Target, a PadR family transcriptional regulator from Methanobacterium: MSRSGIKQENLKDIHDKIEEIKGLNSLKMWILHVLEHGPKNGVEIMDAVGEHHNAFYNHINENILPPGHGNKQENVKWEFKKPLPGSVYPMLKKMVNENLIIKQHDGRYNITEGGLEIVYKIFGFPKDTNDESNREKAVKYALSEISVCILYLEDVQKEQLVYHKDLIVSLVERLKKIQDLIES

Starting design, an 89-residue minibinder: GMAEYLRRMGSDPAGEKVLGSEAAFRLLIALSHVFRLMRSRPAADREAFERLLDRQIAQAKRAARRGEDLEPVVDEQLDQLLDFLDAIA

Here is the predicted structure of the unmutated complex.
Amino acid sequence: MSRSGIKQENLKDIHDKIEEIKGLNSLKMWILHVLEHGPKNGVEIMDAVGEHHNAFYNHINENILPPGHGNKQENVKWEFKKPLPGSVYPMLKKMVNENLIIKQHDGRYNITEGGLEIVYKIFGFPKDTNDESNREKAVKYALSEISVCILYLEDVQKEQLVYHKDLIVSLVERLKKIQDLIES
Amino acid sequence: GMAEYLRRMGSDPAGEKVLGSEAAFRLLIALSHVFRLMRSRPAADREAFERLLDRQIAQAKRAARRGEDLEPVVDEQLDQLLDFLDAIA
Repeated sequence: MSRSGIKQENLKDIHDKIEEIKGLNSLKMWILHVLEHGPKNGVEIMDAVGEHHNAFYNHINENILPPGHGNKQENVKWEFKKPLPGSVYPMLKKMVNENLIIKQHDGRYNITEGGLEIVYKIFGFPKDTNDESNREKAVKYALSEISVCILYLEDVQKEQLVYHKDLIVSLVERLKKIQDLIES
Repeated sequence: GMAEYLRRMGSDPAGEKVLGSEAAFRLLIALSHVFRLMRSRPAADREAFERLLDRQIAQAKRAARRGEDLEPVVDEQLDQLLDFLDAIA
């Protein structure tokens, strides 16, 4: 049974998400992820992928592993290299040919509705509509990022979450204020 | 859960190399979805999933220690997740 808005995921939904992820390669998935924020040229894409790699893994290291773990052994570090032009530009050309992105007149690449549907299937909740403004894309991106962060927090041990209770309560209160705004 | 998976994977340099790779992004997102599903599944399914994870962690670390390309390893592990989901359907 499906309701308006967000539906509860089942085994078939998860299977479909993994099938979609399997159909991508890692660079393509990263490019789609960073273009969810809006159009970028090739240099901005390379920079954004590198920045998101670092932020993603720094977040895991600081919030999933025990306190001090990530700072304990600096001689073995998680290092992510910014993707290079020799790999990024051929992939961008391929993705344009696949209609996952378009190259705009100004030289920036923008995600298509098809590319956005893949991103939302992989990272976010099911869509209720096909027509989106750029502002709507930005909102869906923000919600997708929150959803990913929540996925990781749901698996953190209760004992670790307790140390962050005040922040969690604050975040819940802020989300509720947003909910209250849309229900008025 | 996912936090325990990350702790086990990140417990040595080989696993840290896996987590730091470009390839890990696909796997971590997929695993996050499966872990969320497992919260509503019977204990037998969760135990079977834990056994699969044990094998996947060992496989990924072995590949990292050998300097192998991790993309085919992640592809194989995504297939194993699909097979697992089929088995518990």

The site is mostly helical. It runs from target L11, I14 and I18, past a loop at L24 and N25, to M29, W30, F56 and F123. All structures and outcomes here come from computation; no affinity has been measured. Edits always refer to the binder, and the residues it touches belong to the target.

## Trial 1

Q: Binder A3 grazes target I64, while E22 lies against S26 and L27, hydrogen-bonding to S26 through its backbone. What does A3D/E22P do?

A: The calculation favors it, making it the current lead. D3 still grazes I64, while P22 packs against H53 and makes a backbone hydrogen bond to W30. Proline may steady the start of the binder's third helix, though the edits are not separated.

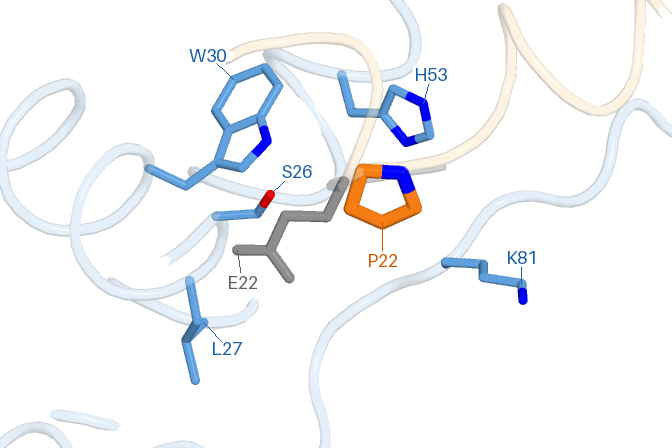
E22P near target S26, W30 and H53, with the old side chain gray, the new one orange and target residues blue. Each close-up shows one of several predicted models, with close polar atoms joined by dashes; the description keeps to bonds found in a majority of the models.

## Trial 2

Q: Binder E16 contacts target H69 and W78, R36 forms a salt bridge with E145, and L82 and L85 flank H15. How does E16A/R36W/L82A/L85K fare?

A: It is a far poorer predicted binder. A16 meets V76, W36 meets N10 and F125, and K85 lies against L11 and H15. A82 only brushes H15, I18 and E19, so thinner hydrophobic packing may contribute.

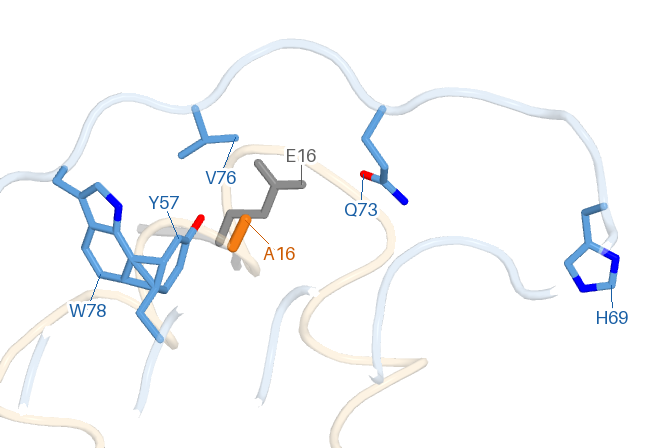
E16A with target H69, V76 and W78.

## Trial 3

Q: Besides E16's contacts, binder L19 rests on target Y57, A30 rests on I18, and R41 sits near the like-charged K7. What about E16F/L19F/A30V/R41H?

A: The calculation strongly disfavors it. F16 gains hydrophobic partners, F19 moves to I60, V30 reaches I21, and H41 grazes L11. Binder I29 and L78 both lose I21, hinting that valine crowds this spot.

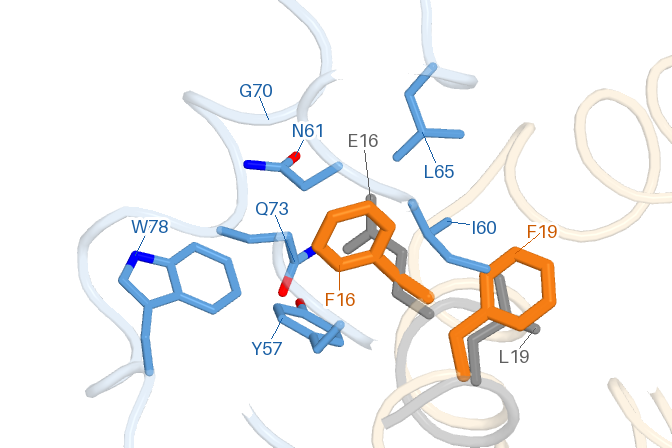
E16F/L19F with target Y57, I60, L65 and W78.

## Trial 4

Q: Binder F25 packs against target M29, W30, H33 and F123, and R26 hydrogen-bonds to S26 and the L24 backbone. With E16 leaving H69 and W78 in play too, how does E16D/F25L/R26Y compare?

A: A much weaker binder is expected. D16 makes only glancing contact, and L25 shifts to W30, H53 and F56. Y26 still bonds to the target backbone, so the cost may lie in losing arginine's charge and flexibility, or the ring at 25.

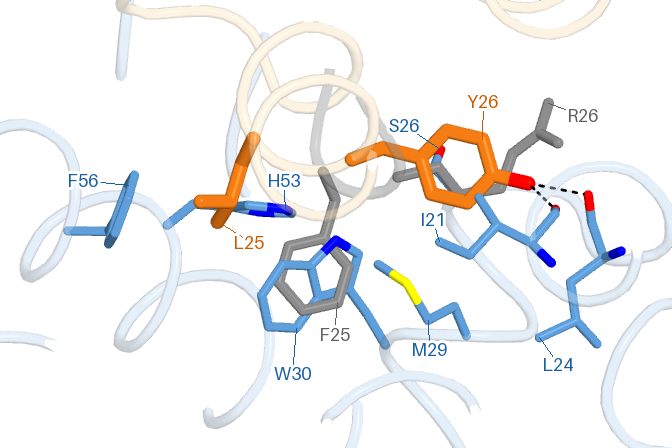
R26Y/F25L with target I21, L24, M29 and W30.

## Trial 5

Q: Binder R36 pairs with target E145, and D86 hydrogen-bonds to H15. What follows from R36V/D86H?

A: The prediction is essentially unchanged, and the current lead stays. Neither new residue keeps a steady contact, suggesting that both polar interactions are dispensable.

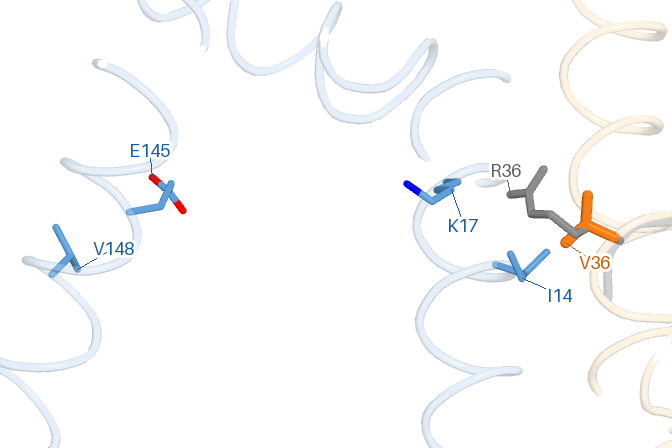
R36V with target K17 and E145.

## Trial 6

Q: Binder R26 bonds to target L24 and S26, L81 skims I18, and A89 touches L11. Where does R26K/L81F/A89S land?

A: It comes out about level with the current lead. F81 and S89 keep the old contacts. K26 loses the S26 hydrogen bond but retains the one to the L24 backbone, so another long, positive side chain appears to serve.

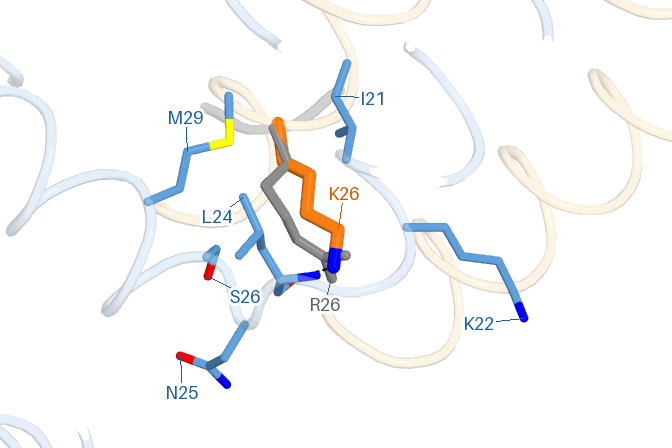
R26K with target I21, L24, S26 and M29.

## Trial 7

Q: Binder F25 sits among target M29, W30, H33 and F123, R36 pairs with E145, and R39 brushes C149. How does F25L/R36T/R39Y do?

A: It is a poorer predicted binder. T36 and Y39 find no steady partner, L25 trades target H33 for F56, and binder H33 loses its bond to the I122 backbone. Since the salt bridge was expendable in trial 5, the lost aromatic ring is the likelier cause.

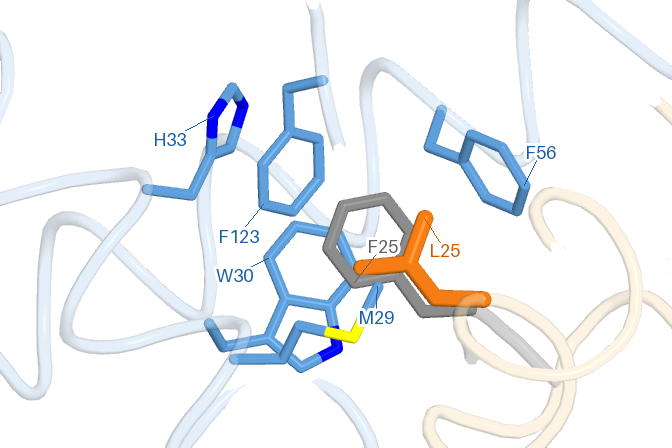
F25L with target M29, W30, H33, F56 and F123.

## Trial 8

Q: Binder L81 skims target I18, and L82 covers H15, I18 and E19. What does L81I/L82V bring?

A: Predicted binding scarcely moves, so it is not kept. I81 packs against I18 and V82 retains leucine's partners. A smaller branched hydrophobe seems sufficient here.

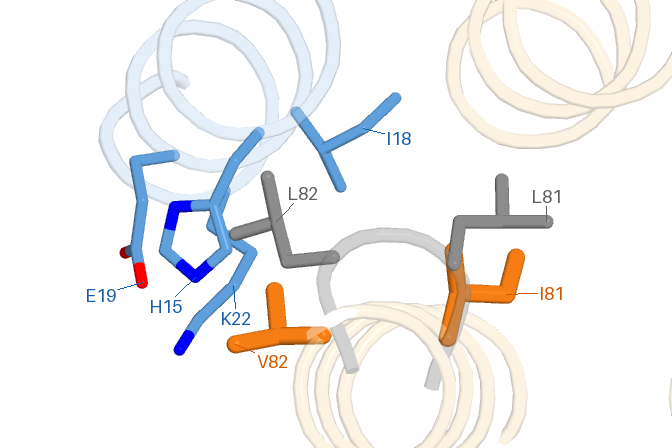
L82V/L81I with target H15, I18 and E19.

## Trial 9

Q: Binder R7 touches target I64, E16 contacts H69 and W78, and L85 lies on I14 and H15. What of R7K/E16Q/L85V?

A: The calculation shows no real preference, and the current lead stands. K7 keeps I64, V85 touches L11 and H15, and Q16 gives up glutamate's firm contacts. Losing those contacts therefore probably does not explain trials 2 to 4.

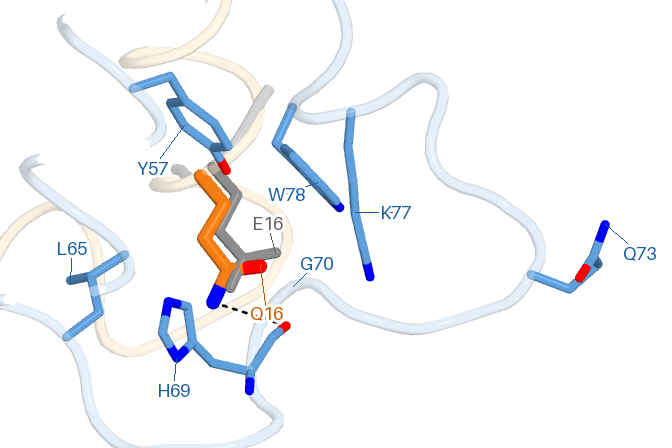
E16Q with target Y57, H69 and W78.

## Trial 10

Q: Binder R26 reaches target L24 and S26, and R36 reaches E145. How does R26D/R36L compare?

A: It is heavily disfavored by the calculation. L36 has no steady contact, while D26 touches I21 and S26 without hydrogen bonds. Aspartate is the likelier culprit, being short and unable to donate a hydrogen bond to a backbone carbonyl.

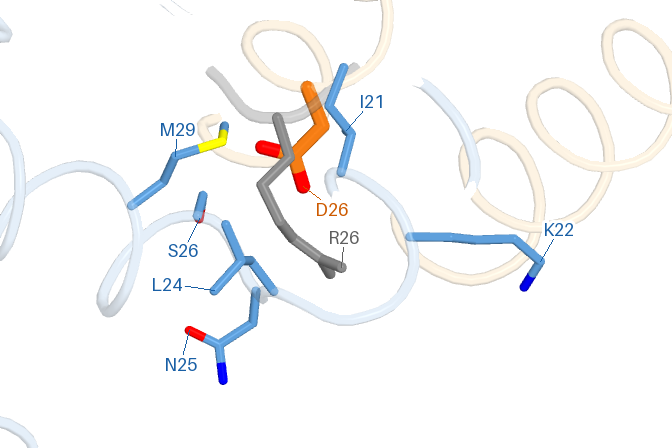
R26D with target I21, L24 and S26.

## Trial 11

Q: Binder D79 forms a salt bridge with target K22, and I88 rests on L11. What happens with D79A/I88V?

A: Expected binding is about the same, and the edits are dropped. A79 still touches K22 without the charge pair, and V88 only brushes L11. This salt bridge also looks optional.

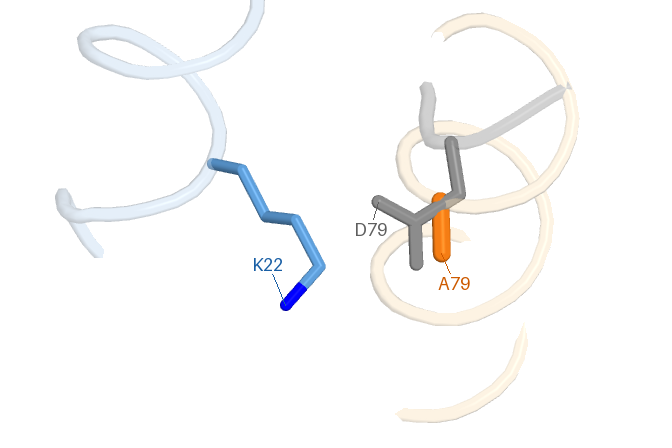
D79A with target K22.

## Trial 12

Q: Binder A23 grazes target S26, L28 lies on F56, and R36 pairs with E145. How does A23S/L28Y/R36A fare?

A: It is expected to be a stronger binder and becomes the current lead. S23 still grazes S26, A36 has no steady partner, and binder E71 gains a bond to the S26 backbone. Y28 keeps F56, perhaps with a better ring-to-ring fit, though the contacts do not settle the cause.

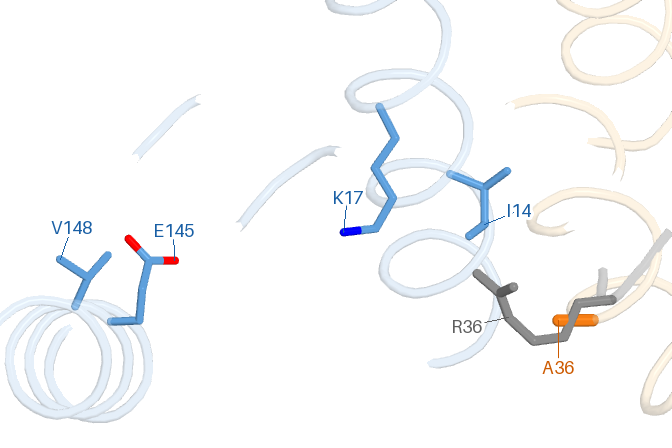
R36A with target K17 and E145.

## Trial 13

Q: Binder A24 and S32 lack steady contacts, F25 sits among target M29, W30, H33 and F123, and A89 touches L11. What does A24F/F25W/S32R/A89S do?

A: This is a better predicted binder, and it takes over as the current lead. F24 reaches F56, and W25 adds F56 to phenylalanine's partners. R32 skims I122 and F123, and S89 stays on L11. Larger rings plausibly fill the aromatic patch more completely, but no edit is isolated.

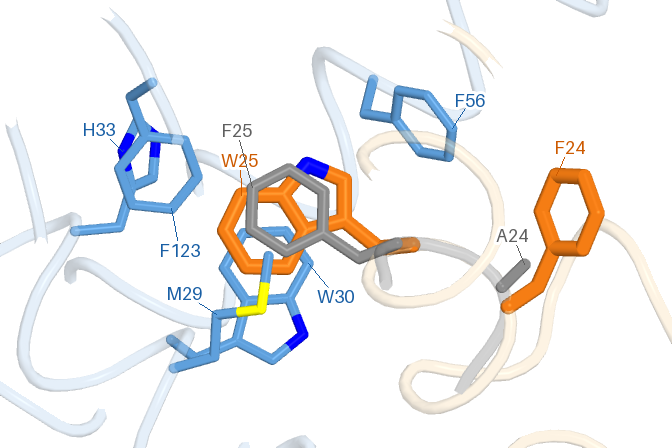
F25W/A24F with target M29, W30, H33, F56 and F123.

## Trial 14

Q: Binder D3 touches target I64, L81 skims I18, and L82 covers H15, I18 and E19. What about D3R/L81K/L82Q?

A: The calculation disfavors it. R3 and K81 keep the old contacts, and Q82 hydrogen-bonds to H15, E19 and K22. Those bonds may not repay the loss of hydrophobic cover around I18.

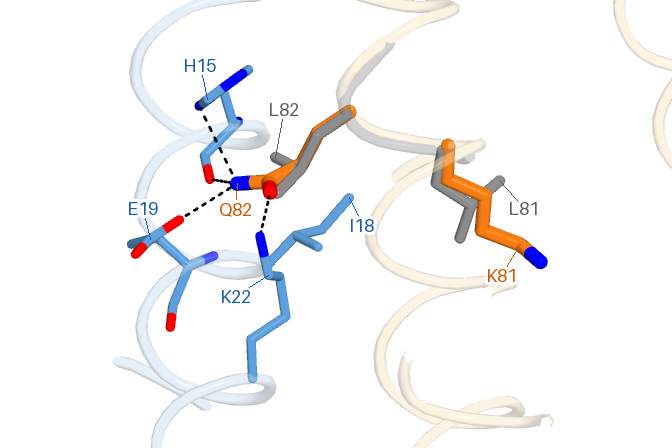
L82Q/L81K with target H15, I18, E19 and K22, the old binder laid onto the new pose.

## Trial 15

Q: Binder S21 brushes target H53, R26 bonds to the I21 and L24 backbone, A30 touches I21, and L37 meets N10, L11 and I14. How does S21T/R26M/A30Y/L37V do?

A: It is a far poorer predicted binder, with a placement too uncertain to read contacts from. Methionine cannot make arginine's hydrogen bonds, and tyrosine may be too large at 30, but both explanations are conjecture.

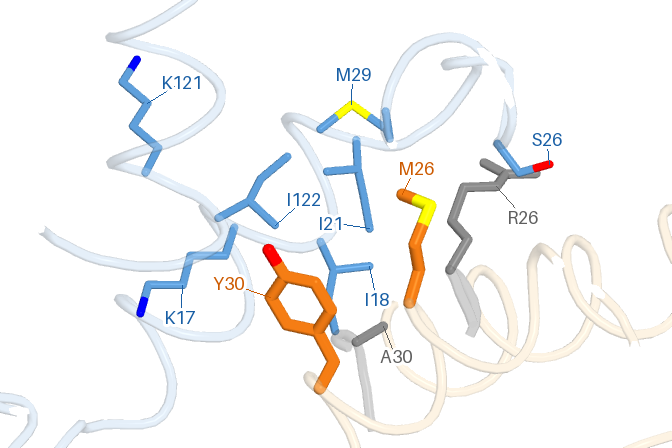
R26M/A30Y with target I18, I21, S26 and M29.

## Trial 16

Q: Binder R26 and A30 both lie against target I21, with R26 also bonding to the backbone. What comes of R26A/A30R?

A: Binding is expected to be much weaker, and the binder shifts position. A26 merely grazes I21 and M29, while R30 bonds to the K17 backbone and packs against I18 and I21. Arginine at 30 apparently cannot stand in for arginine at 26.

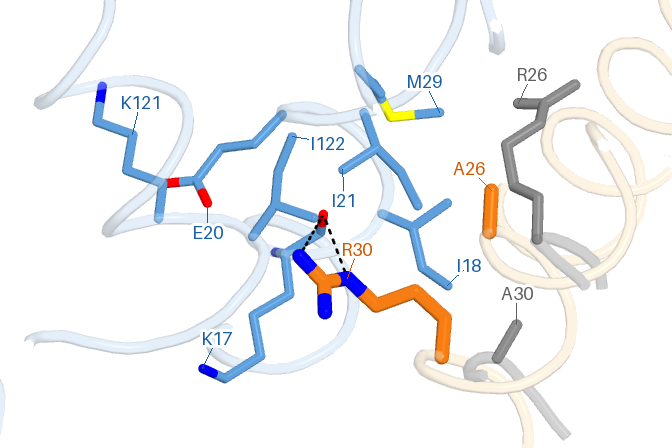
R26A/A30R with target K17, I18, I21 and M29.

## What the target wants

The best design, from trial 13, is a far better predicted binder than the start. It carries A3D/E22P, A23S/L28Y/R36A and A24F/F25W/S32R/A89S.

Final sequence: GMDEYLRRMGSDPAGEKVLGSPSFWRLYIALRHVFALMRSRPAADREAFERLLDRQIAQAKRAARRGEDLEPVVDEQLDQLLDFLDAIS

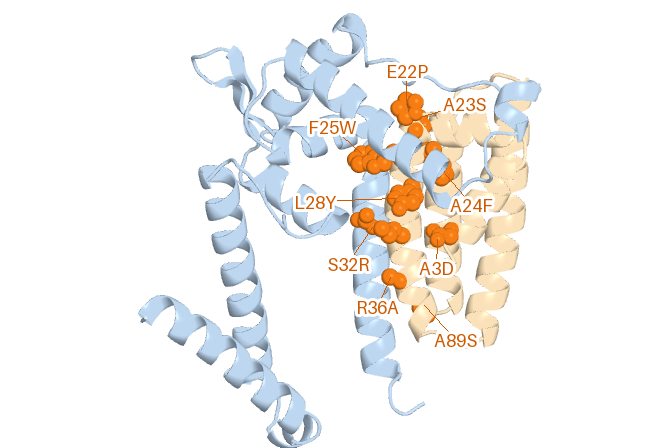
The final complex, with the target pale blue, the binder pale orange and changed side chains as orange spheres.

The predictions favor aromatic side chains at binder 24, 25 and 28, facing the target patch of M29, W30, H33, F56 and F123, with proline at 22 just before them. They favor a long, positive hydrogen-bond donor at 26, arginine or lysine, reaching the L24 backbone. Binder 30 is best left small, and 82 and 85 hydrophobic along target H15 and its neighbors. The salt bridges from 36 and 79 appear dispensable.

The predictions argue against tyrosine, aspartate, methionine or alanine at 26, leucine at 25, added bulk at 30, and alanine or glutamine at 82. Each was tried only alongside other edits, so these preferences remain inferences.